Researcher: How does an antibody grip a site where acidic and basic side chains crowd around small hydrophobic patches? Burying a charge costs energy unless it finds a partner. The target is a DUF4911 domain-containing protein from Spirochaetales.

Target sequence: METYSLRTLNGTNDFITLLRETDEGFVIRIVRDKDGYNEIINEFMSKELFETCVRTGYLTKVEAKPLVATA

Starting antibody Fv: VH: QVQLLESGGKLVKPGGSLRLSCAASGFTFSKYEMIWIRQAPGKGLEWISYITGREGKTIYADSLMGRFTISRDNAKNSLYLQMNSLRTEDTAVYYCARESFGYDDYGQLYLTIDHWGQGTLVTVSS VL: DIVMTQSPLSLPVTPGEPASISCRSSQSLLDDDSNAFVEWYLQKPGQSPQLLIYLISRRASGVPDRFSGSGSGTDFTLKISRVEAEDAGVYYCMQGEEFPYTFGGGTKVEIK

Predicted structure:
Amino acid sequence: METYSLRTLNGTNDFITLLRETDEGFVIRIVRDKDGYNEIINEFMSKELFETCVRTGYLTKVEAKPLVATA
Amino acid sequence: QVQLLESGGKLVKPGGSLRLSCAASGFTFSKYEMIWIRQAPGKGLEWISYITGREGKTIYADSLMGRFTISRDNAKNSLYLQMNSLRTEDTAVYYCARESFGYDDYGQLYLTIDHWGQGTLVTVSS
Amino acid sequence: DIVMTQSPLSLPVTPGEPASISCRSSQSLLDDDSNAFVEWYLQKPGQSPQLLIYLISRRASGVPDRFSGSGSGTDFTLKISRVEAEDAGVYYCMQGEEFPYTFGGGTKVEIK
Repeated sequence: METYSLRTLNGTNDFITLLRETDEGFVIRIVRDKDGYNEIINEFMSKELFETCVRTGYLTKVEAKPLVATA
Repeated sequence: QVQLLESGGKLVKPGGSLRLSCAASGFTFSKYEMIWIRQAPGKGLEWISYITGREGKTIYADSLMGRFTISRDNAKNSLYLQMNSLRTEDTAVYYCARESFGYDDYGQLYLTIDHWGQGTLVTVSS
Repeated sequence: DIVMTQSPLSLPVTPGEPASISCRSSQSLLDDDSNAFVEWYLQKPGQSPQLLIYLISRRASGVPDRFSGSGSGTDFTLKISRVEAEDAGVYYCMQGEEFPYTFGGGTKVEIK
């Protein structure tokens, strides 16, 4: 599974993990750091949007460290 | 109403080959990922393989050692499993199944195996 | 591969009594916010499996509210508050977090 950091305006540590590739895109898990707990959201991102976000630097691949609480 | 019907299960000698079919109806077949799952007599469930709807990307359980091939023909609403170099441990009921997704009351995306066929029995014996 | 380990293997139950089935994953899955792809299936005698619970705790359509799921991390539980005769069969947990999808070994619920 691949993990990406999000470029945020507020300086939080937000991450997206690619859980599954489908024909239309990716099932993703978003982890947002919220006041001492993580907000975790399963969502869908199209391949086109994902590729654009990586190309523009909005998403940056994270090396190796799965991170944040899975709790 | 979604319907999945497997066929092709029979007695085969070790080392033989067999092709299973699954006829789908009641939904737009090409839009759904499809799965093969097997169950040895008196045993539990084992996921075997997965194929995406239109692009036909495939994933296999490592235990199959490259002996099985999943395929689909969207024009015929049919899913297939080609089984080669069959072994006695491949004896099982083989289920065709559909994967779909949805969102729960909190907006969380989920994936489920929401429809299963009735199964077809493959027996591998001398 | 993520191994799912169920206990007990067999569970005889008197009608009207509660039942509890445990499933443990070999590696940590997500938290108790019902975000992990952990599911429970029931296979009644002579039938194909059917979905009971998804996202750890969500009941599938048509599933009675006597069924509930919970858990996080490595430990997941299916509870039946009052077992009925129609609940007999083999229960399987499954993880769909990553391929290969893996099932627990099953728990046979028998009505006594």

Modeller: Every structure and outcome here is computed, reflecting how a model rates the interface rather than any measurement of binding. Numbering is sequential along each chain. The site spans two target strands and a loop carrying Asp23 and Glu24. Each round is compared with the working design, the best so far.

Researcher: Heavy-chain Leu109, in CDR-H3, packs against target Val27, Asn42, Glu43 and Phe44, and pairs backbones with Asn42. What does L109F do?

Modeller: It ranks about the same. The ring keeps only the Val27 and Asn42 packing, while heavy-chain Phe101 reaches target Thr22 and Phe44, perhaps compensating. Leucine stays.

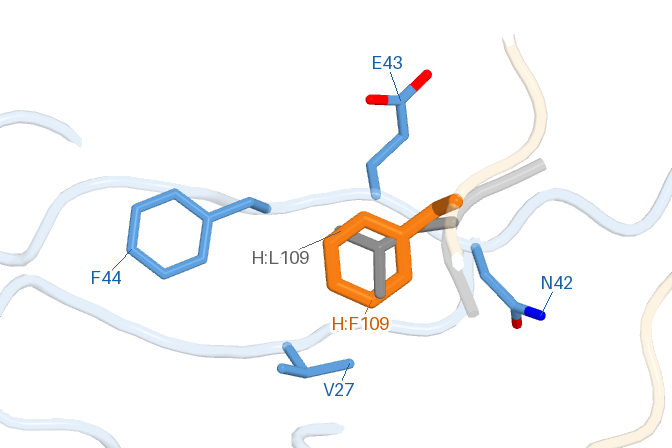
Heavy-chain L109F beside Val27, Asn42, Glu43 and Phe44, with the old side chain gray, the new one orange and target residues blue. Throughout, dashed lines are the polar contacts of just the one model drawn; the text counts only contacts that most of the models share.

Researcher: Next come heavy-chain R54H and light-chain L30H. The CDR-H2 arginine forms a salt bridge with target Glu24 and a backbone hydrogen bond to Asp23; the CDR-L1 leucine rests on target Arg29 and Ile40.

Modeller: The prediction hardly moves, so neither is kept. Heavy-chain His54 trades the salt bridge for more contact with Asp23, possibly an even exchange. Light-chain His30 only grazes its neighbours.

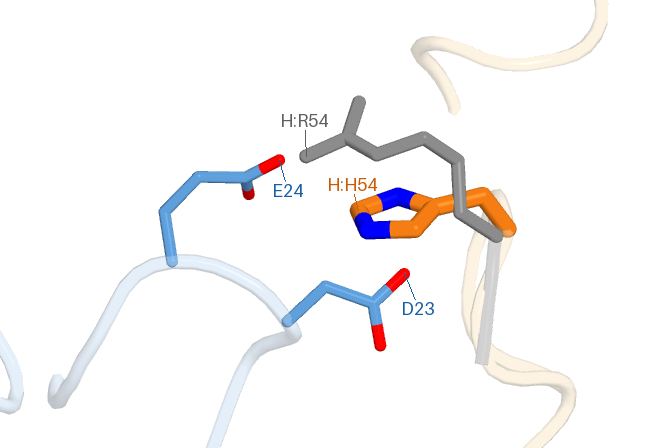
Heavy-chain R54H with target Asp23 and Glu24.

Researcher: And light-chain D31I with N35V? The aspartate lies against target Thr70 and Ala71, and the asparagine makes backbone hydrogen bonds to target Arg29 and Asn42.

Modeller: They come out level and are dropped. The isoleucine meets target Ala69 instead. The valine touches Ile40 and preserves the hydrogen bonds, which need no particular side chain.

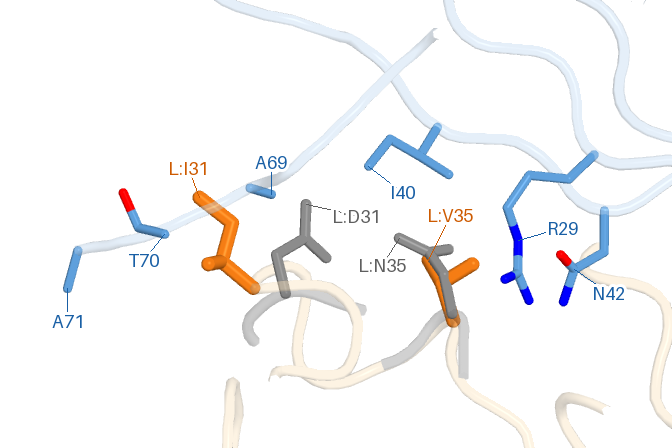
Light-chain N35V and D31I near target Arg29, Ile40, Asn42 and Ala69 to Ala71.

Researcher: What about light-chain L29N and G96Q? The leucine has no stable contact, while the glycine, in CDR-L3, hydrogen-bonds through its backbone to target Arg20.

Modeller: No real change, and neither carries forward. The glutamine keeps that backbone bond, and the asparagine's new contact with target Leu67 apparently adds little.

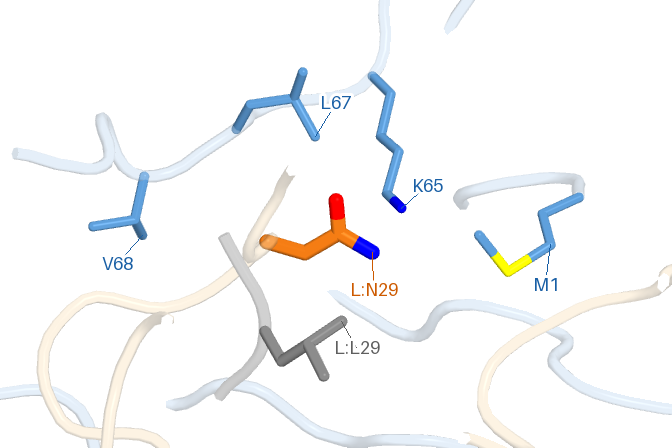
Light-chain L29N near target Leu67 and Val68, with the old binder overlaid on the new pose.

Researcher: Now heavy-chain Q108N and L109Y. The glutamine packs on target Ile41 and bonds to the backbone of Ile40 and Asn42; the leucine covers the Val27–Phe44 patch.

Modeller: This pair ranks far higher and enters the working design. The tyrosine retains all of leucine's contacts, the asparagine holds Ile41 and Asn42, and heavy-chain Tyr103 now packs on target Glu43. A hydroxyl-tipped ring may suit this partly polar patch, though either edit could be responsible.

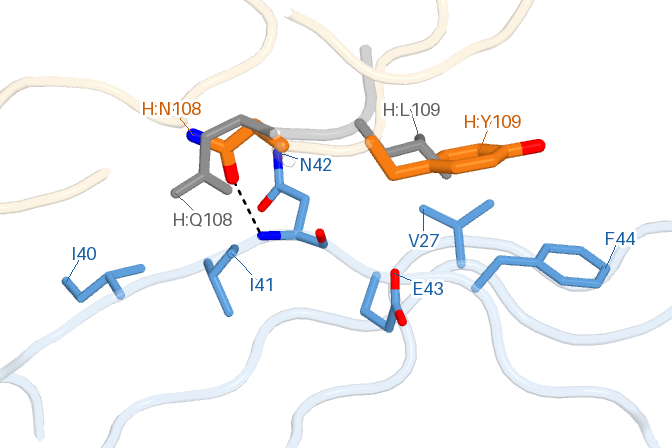
Heavy-chain L109Y and Q108N against target Val27 and Ile40 to Phe44.

Researcher: Suppose that tyrosine loses its hydroxyl through heavy-chain Y109F, alongside heavy-chain Y50M, where a CDR-H2 tyrosine just brushes target Arg20.

Modeller: The variant comes out behind, so both tyrosines stay. The methionine still brushes Arg20, but the phenylalanine loses Glu43 and the backbone pairing with Asn42, and heavy-chain Asn108 also lets go of Asn42. A looser hold on that strand may contribute.

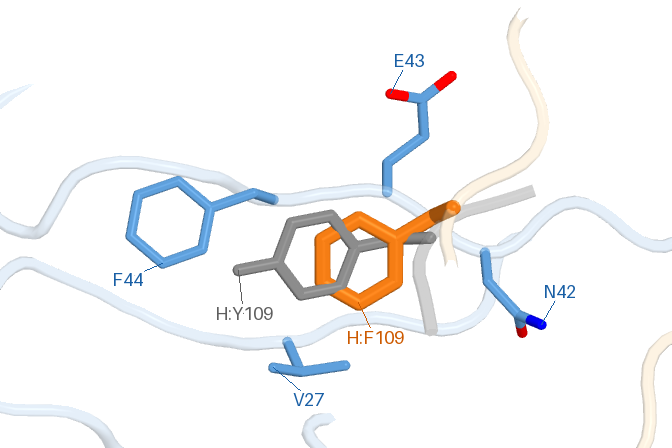
Heavy-chain Y109F with target Val27, Asn42, Glu43 and Phe44.

Researcher: How do light-chain L29E and N35G fare? The leucine has no steady partner; the asparagine makes its backbone bonds and now touches target Ile40.

Modeller: They rank higher, and both are adopted. The glycine keeps the bonds to target Arg29 and Asn42, and the glutamate only skims Arg29. Charge attraction or backbone freedom might help, but the contacts leave the gain unexplained.

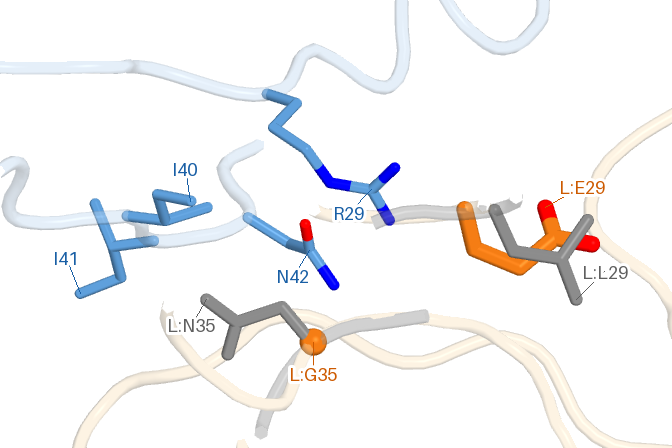
Light-chain N35G and L29E near target Arg29, Ile40 and Asn42.

Researcher: Then heavy-chain G107S, at a glycine grazing target Ile41 and Asn42, and light-chain D33Y, at an aspartate with no lasting contact?

Modeller: The ranking holds steady, and both are set aside. Neither new side chain engages the target any further.

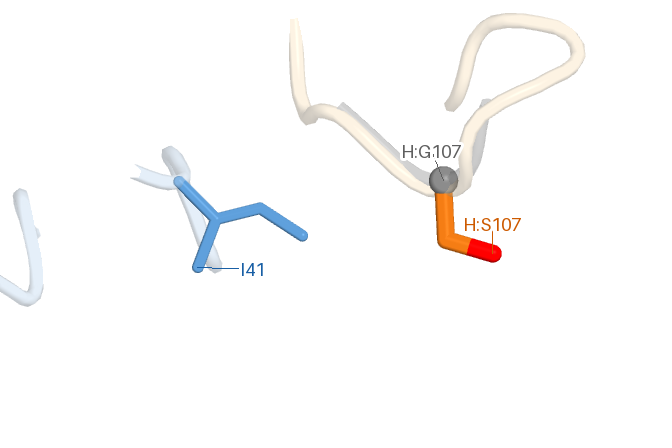
Heavy-chain G107S beside target Ile41.

Researcher: Heavy-chain Phe101, in CDR-H3, has no steady contact in the working design. What happens with F101R?

Modeller: It comes out ahead in the prediction and is kept. The arginine lies along target Thr22 and forms a salt bridge with Glu24. As the sole edit it earns the credit, probably by giving that acidic loop a complementary charge.

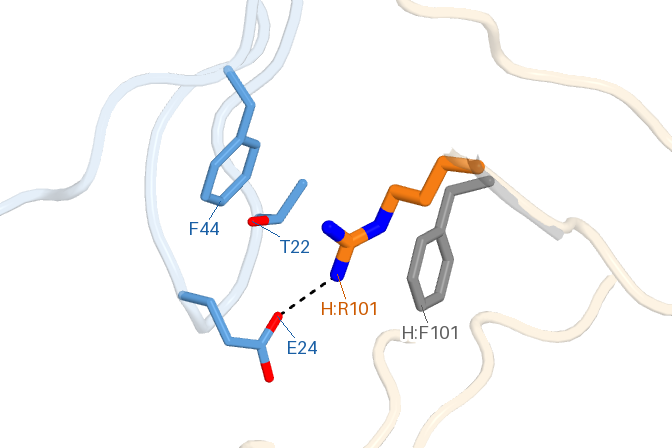
Heavy-chain F101R with target Thr22, Glu24 and Phe44.

Researcher: Heavy-chain Glu33, in CDR-H1, sits near the like-charged target Glu24. What of heavy-chain E33G with Y109N, replacing the ring on the Val27–Phe44 patch?

Modeller: That ranks far lower and is discarded. No reliable pose emerges, so there are no contacts to interpret. Lost packing could outweigh any relief from repulsion, but the edits cannot be separated.

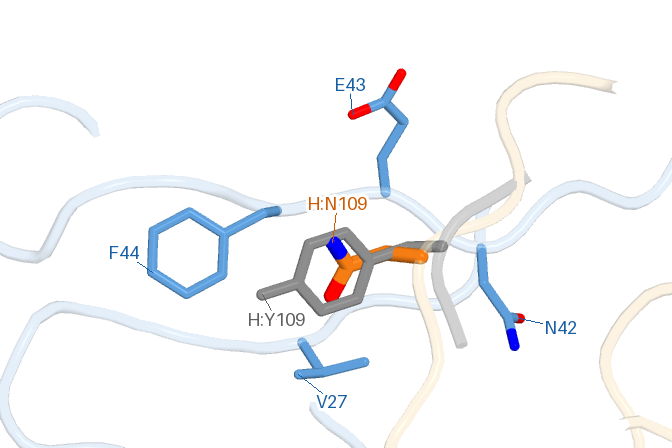
Heavy-chain Y109N with target Val27, Asn42, Glu43 and Phe44.

Researcher: Heavy-chain Y50D puts an acid where tyrosine brushes target Arg20. The result?

Modeller: It falls behind, even though the aspartate forms a salt bridge with Arg20. The ring, which stays, may support the surrounding loops in ways the target contacts don't show.

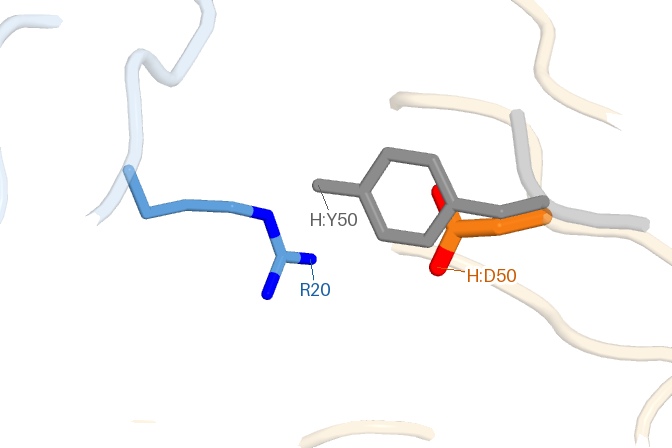
Heavy-chain Y50D beside target Arg20.

Researcher: Consider heavy-chain R54Y and Y109K, replacing the arginine on target Asp23 and Glu24 and the ring on the Val27–Phe44 patch.

Modeller: They come out far behind, without a dependable pose, and are dropped. Placing lysine's charge against hydrophobic residues is plausibly costly, though the other edit may matter too.

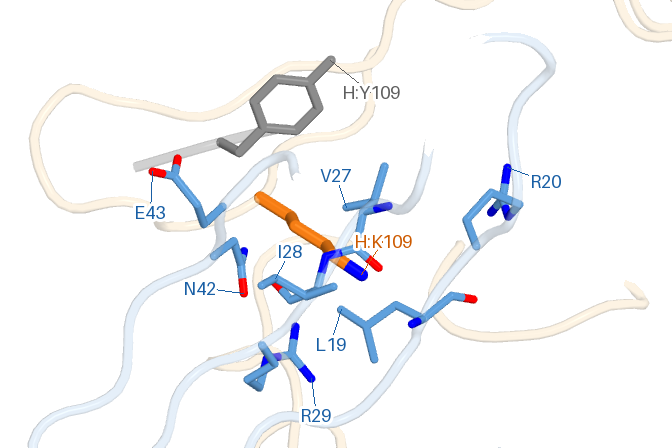
Heavy-chain Y109K overlaid on the earlier pose, near target Val27, Asn42 and Glu43.

Researcher: And heavy-chain E55T with light-chain G96S? The glutamate pairs with target Lys47 but also contacts the like-charged Asp23; the glycine bonds to target Arg20.

Modeller: It is roughly a tie, so the working design stands. Threonine hydrogen-bonds to Asp23 and sheds both the repulsion and the salt bridge, which may cancel. Serine keeps the backbone bond.

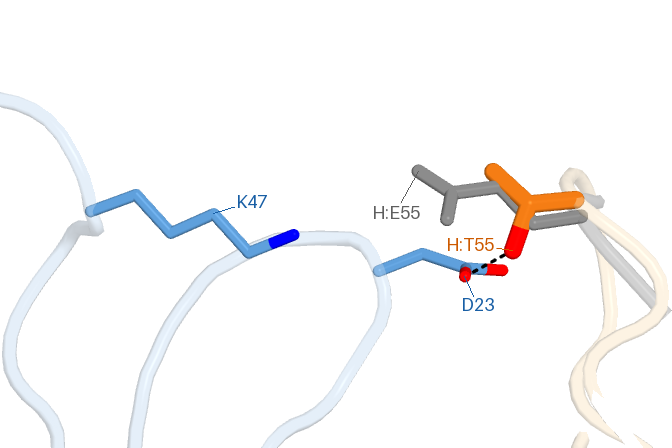
Heavy-chain E55T with target Asp23 and Lys47.

Researcher: Heavy-chain Y109W enlarges the ring on the Val27–Phe44 patch, while light-chain G35Y replaces the glycine bonded to target Arg29 and Asn42. What follows?

Modeller: A far lower rank, and neither is retained. The tryptophan holds only Glu43 and Phe44, and both positions lose their backbone bonds. Heavy-chain Glu99 also loses its salt bridge with target Arg20. Added bulk around Asn42 may prevent a close fit.

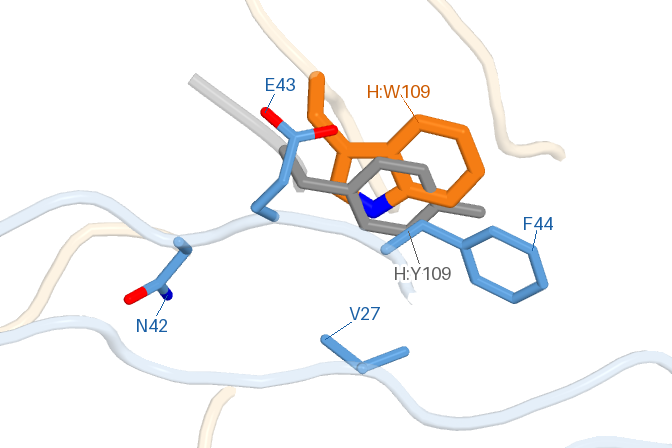
Heavy-chain Y109W with target Val27, Asn42, Glu43 and Phe44.

Researcher: What does heavy-chain Y50A do to the tyrosine brushing target Arg20?

Modeller: The design ranks far lower, so tyrosine remains. Alanine has no stable contact, but so small a loss hardly explains the drop. I infer a supporting role for the ring, with aspartate's salt bridge having partly offset its absence earlier.

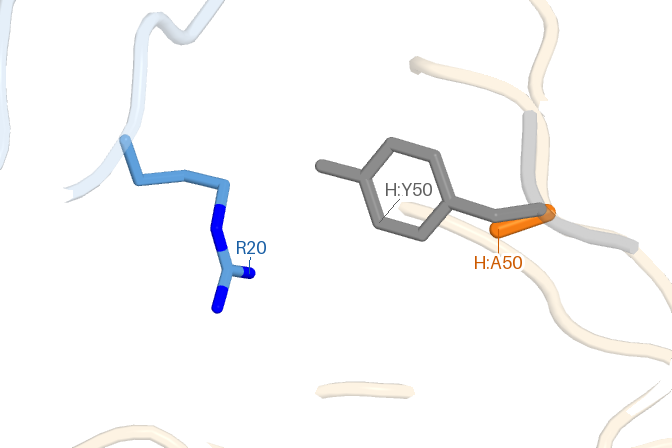
Heavy-chain Y50A beside target Arg20.

Researcher: Take heavy-chain R101L and Y109F. The arginine engages target Thr22 and Glu24, and the tyrosine packs and pairs backbones at target Asn42.

Modeller: The prediction puts them far behind, and both are rejected. The pose shifts, the leucine scarcely reaches Thr22, and the phenylalanine keeps its packing without the backbone bonds. Losing polar anchors on both the loop and the strand is the likely cost.

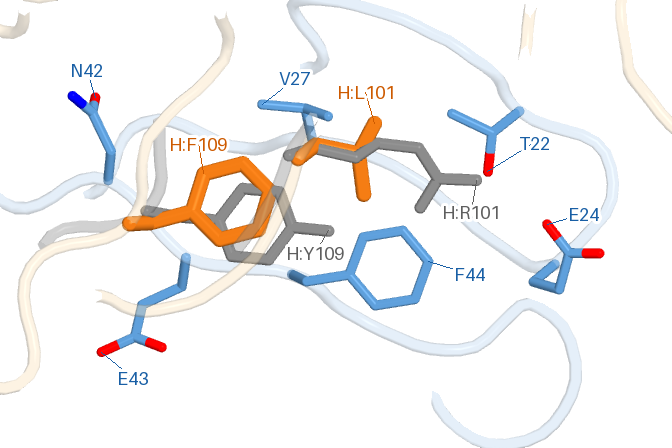
Heavy-chain Y109F and R101L with target Thr22, Glu24, Val27 and Asn42 to Phe44.

Researcher: Light-chain Asp32 forms a salt bridge with target Arg29. How does D32Y compare?

Modeller: About equally, so aspartate stays. The tyrosine finds no steady partner, but light-chain Ser34 takes up contact with Arg29, perhaps filling in.

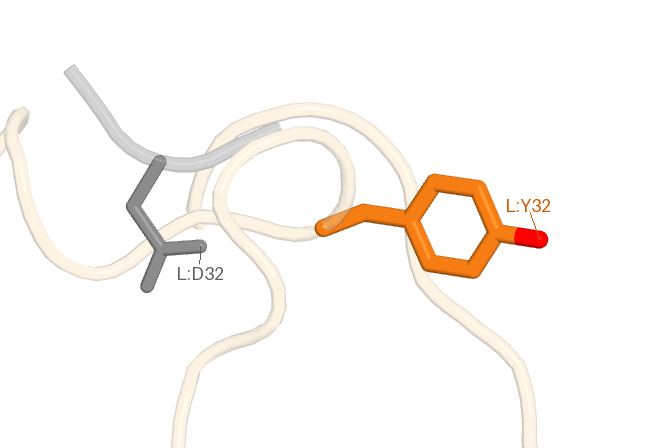
Light-chain D32Y, with the old binder overlaid on the new pose and no target residue close enough to draw.

Researcher: Heavy-chain Glu99 makes a salt bridge with target Arg20, while light-chain Tyr101 packs against and hydrogen-bonds to it. What about heavy-chain E99L with light-chain Y101N?

Modeller: Together they rank far lower and are discarded. Both replacements merely graze Arg20, the pose moves, and backbone pairing with target Asn42 breaks. Arg20 probably needs its enclosure, though neither edit is tested alone.

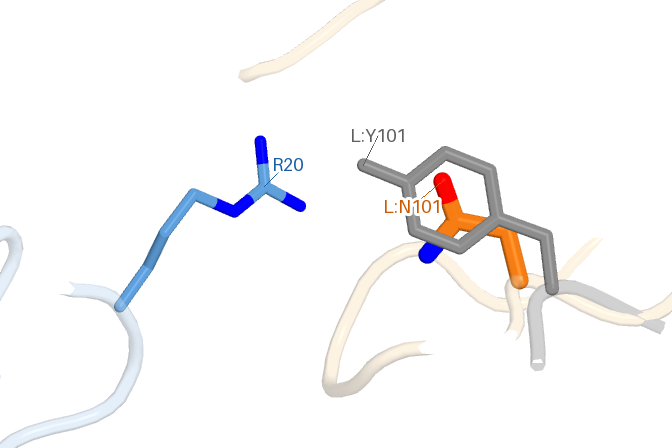
Light-chain Y101N beside target Arg20.

Researcher: Which design is best overall?

Modeller: The one carrying heavy-chain F101R, Q108N and L109Y with light-chain L29E and N35G. It ranks far higher than the start, with a confidently predicted interface.

Final sequence: VH: QVQLLESGGKLVKPGGSLRLSCAASGFTFSKYEMIWIRQAPGKGLEWISYITGREGKTIYADSLMGRFTISRDNAKNSLYLQMNSLRTEDTAVYYCARESRGYDDYGNYYLTIDHWGQGTLVTVSS VL: DIVMTQSPLSLPVTPGEPASISCRSSQSELDDDSGAFVEWYLQKPGQSPQLLIYLISRRASGVPDRFSGSGSGTDFTLKISRVEAEDAGVYYCMQGEEFPYTFGGGTKVEIK

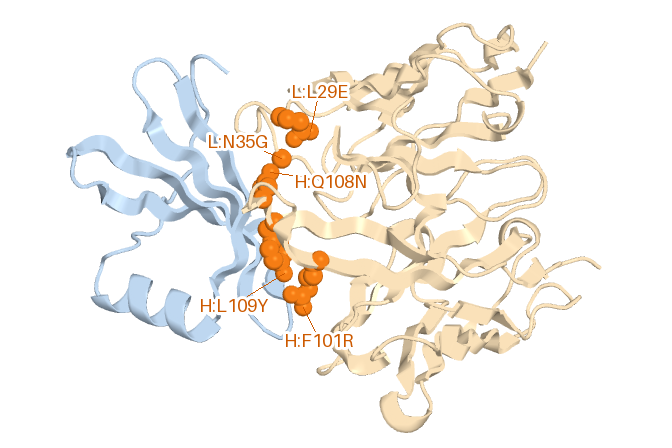
The final complex, with the target pale blue, the binder pale orange and side chains differing from the start as orange spheres.

Researcher: So what does this target want from a binder?

Modeller: The predictions favor heavy-chain Tyr109, alongside Asn108, covering target Val27 and Phe44 and pairing backbones with Asn42. Light-chain position 35 bonds to Asn42 and Arg29 through its backbone, with glycine favored in company with light-chain Glu29. The target's acidic loop suits a positive charge at heavy-chain 101, while CDR-H2 hydrogen-bonds to Asp23. Target Arg20 suits an acid and an aromatic ring, here heavy-chain Glu99 and light-chain Tyr101.

The predictions argue against replacing heavy-chain Tyr50, even to gain a salt bridge. Judging from paired edits, they also disfavor stripping Arg20 of its partners, crowding Asn42, or putting a small polar or charged side chain at heavy-chain 109.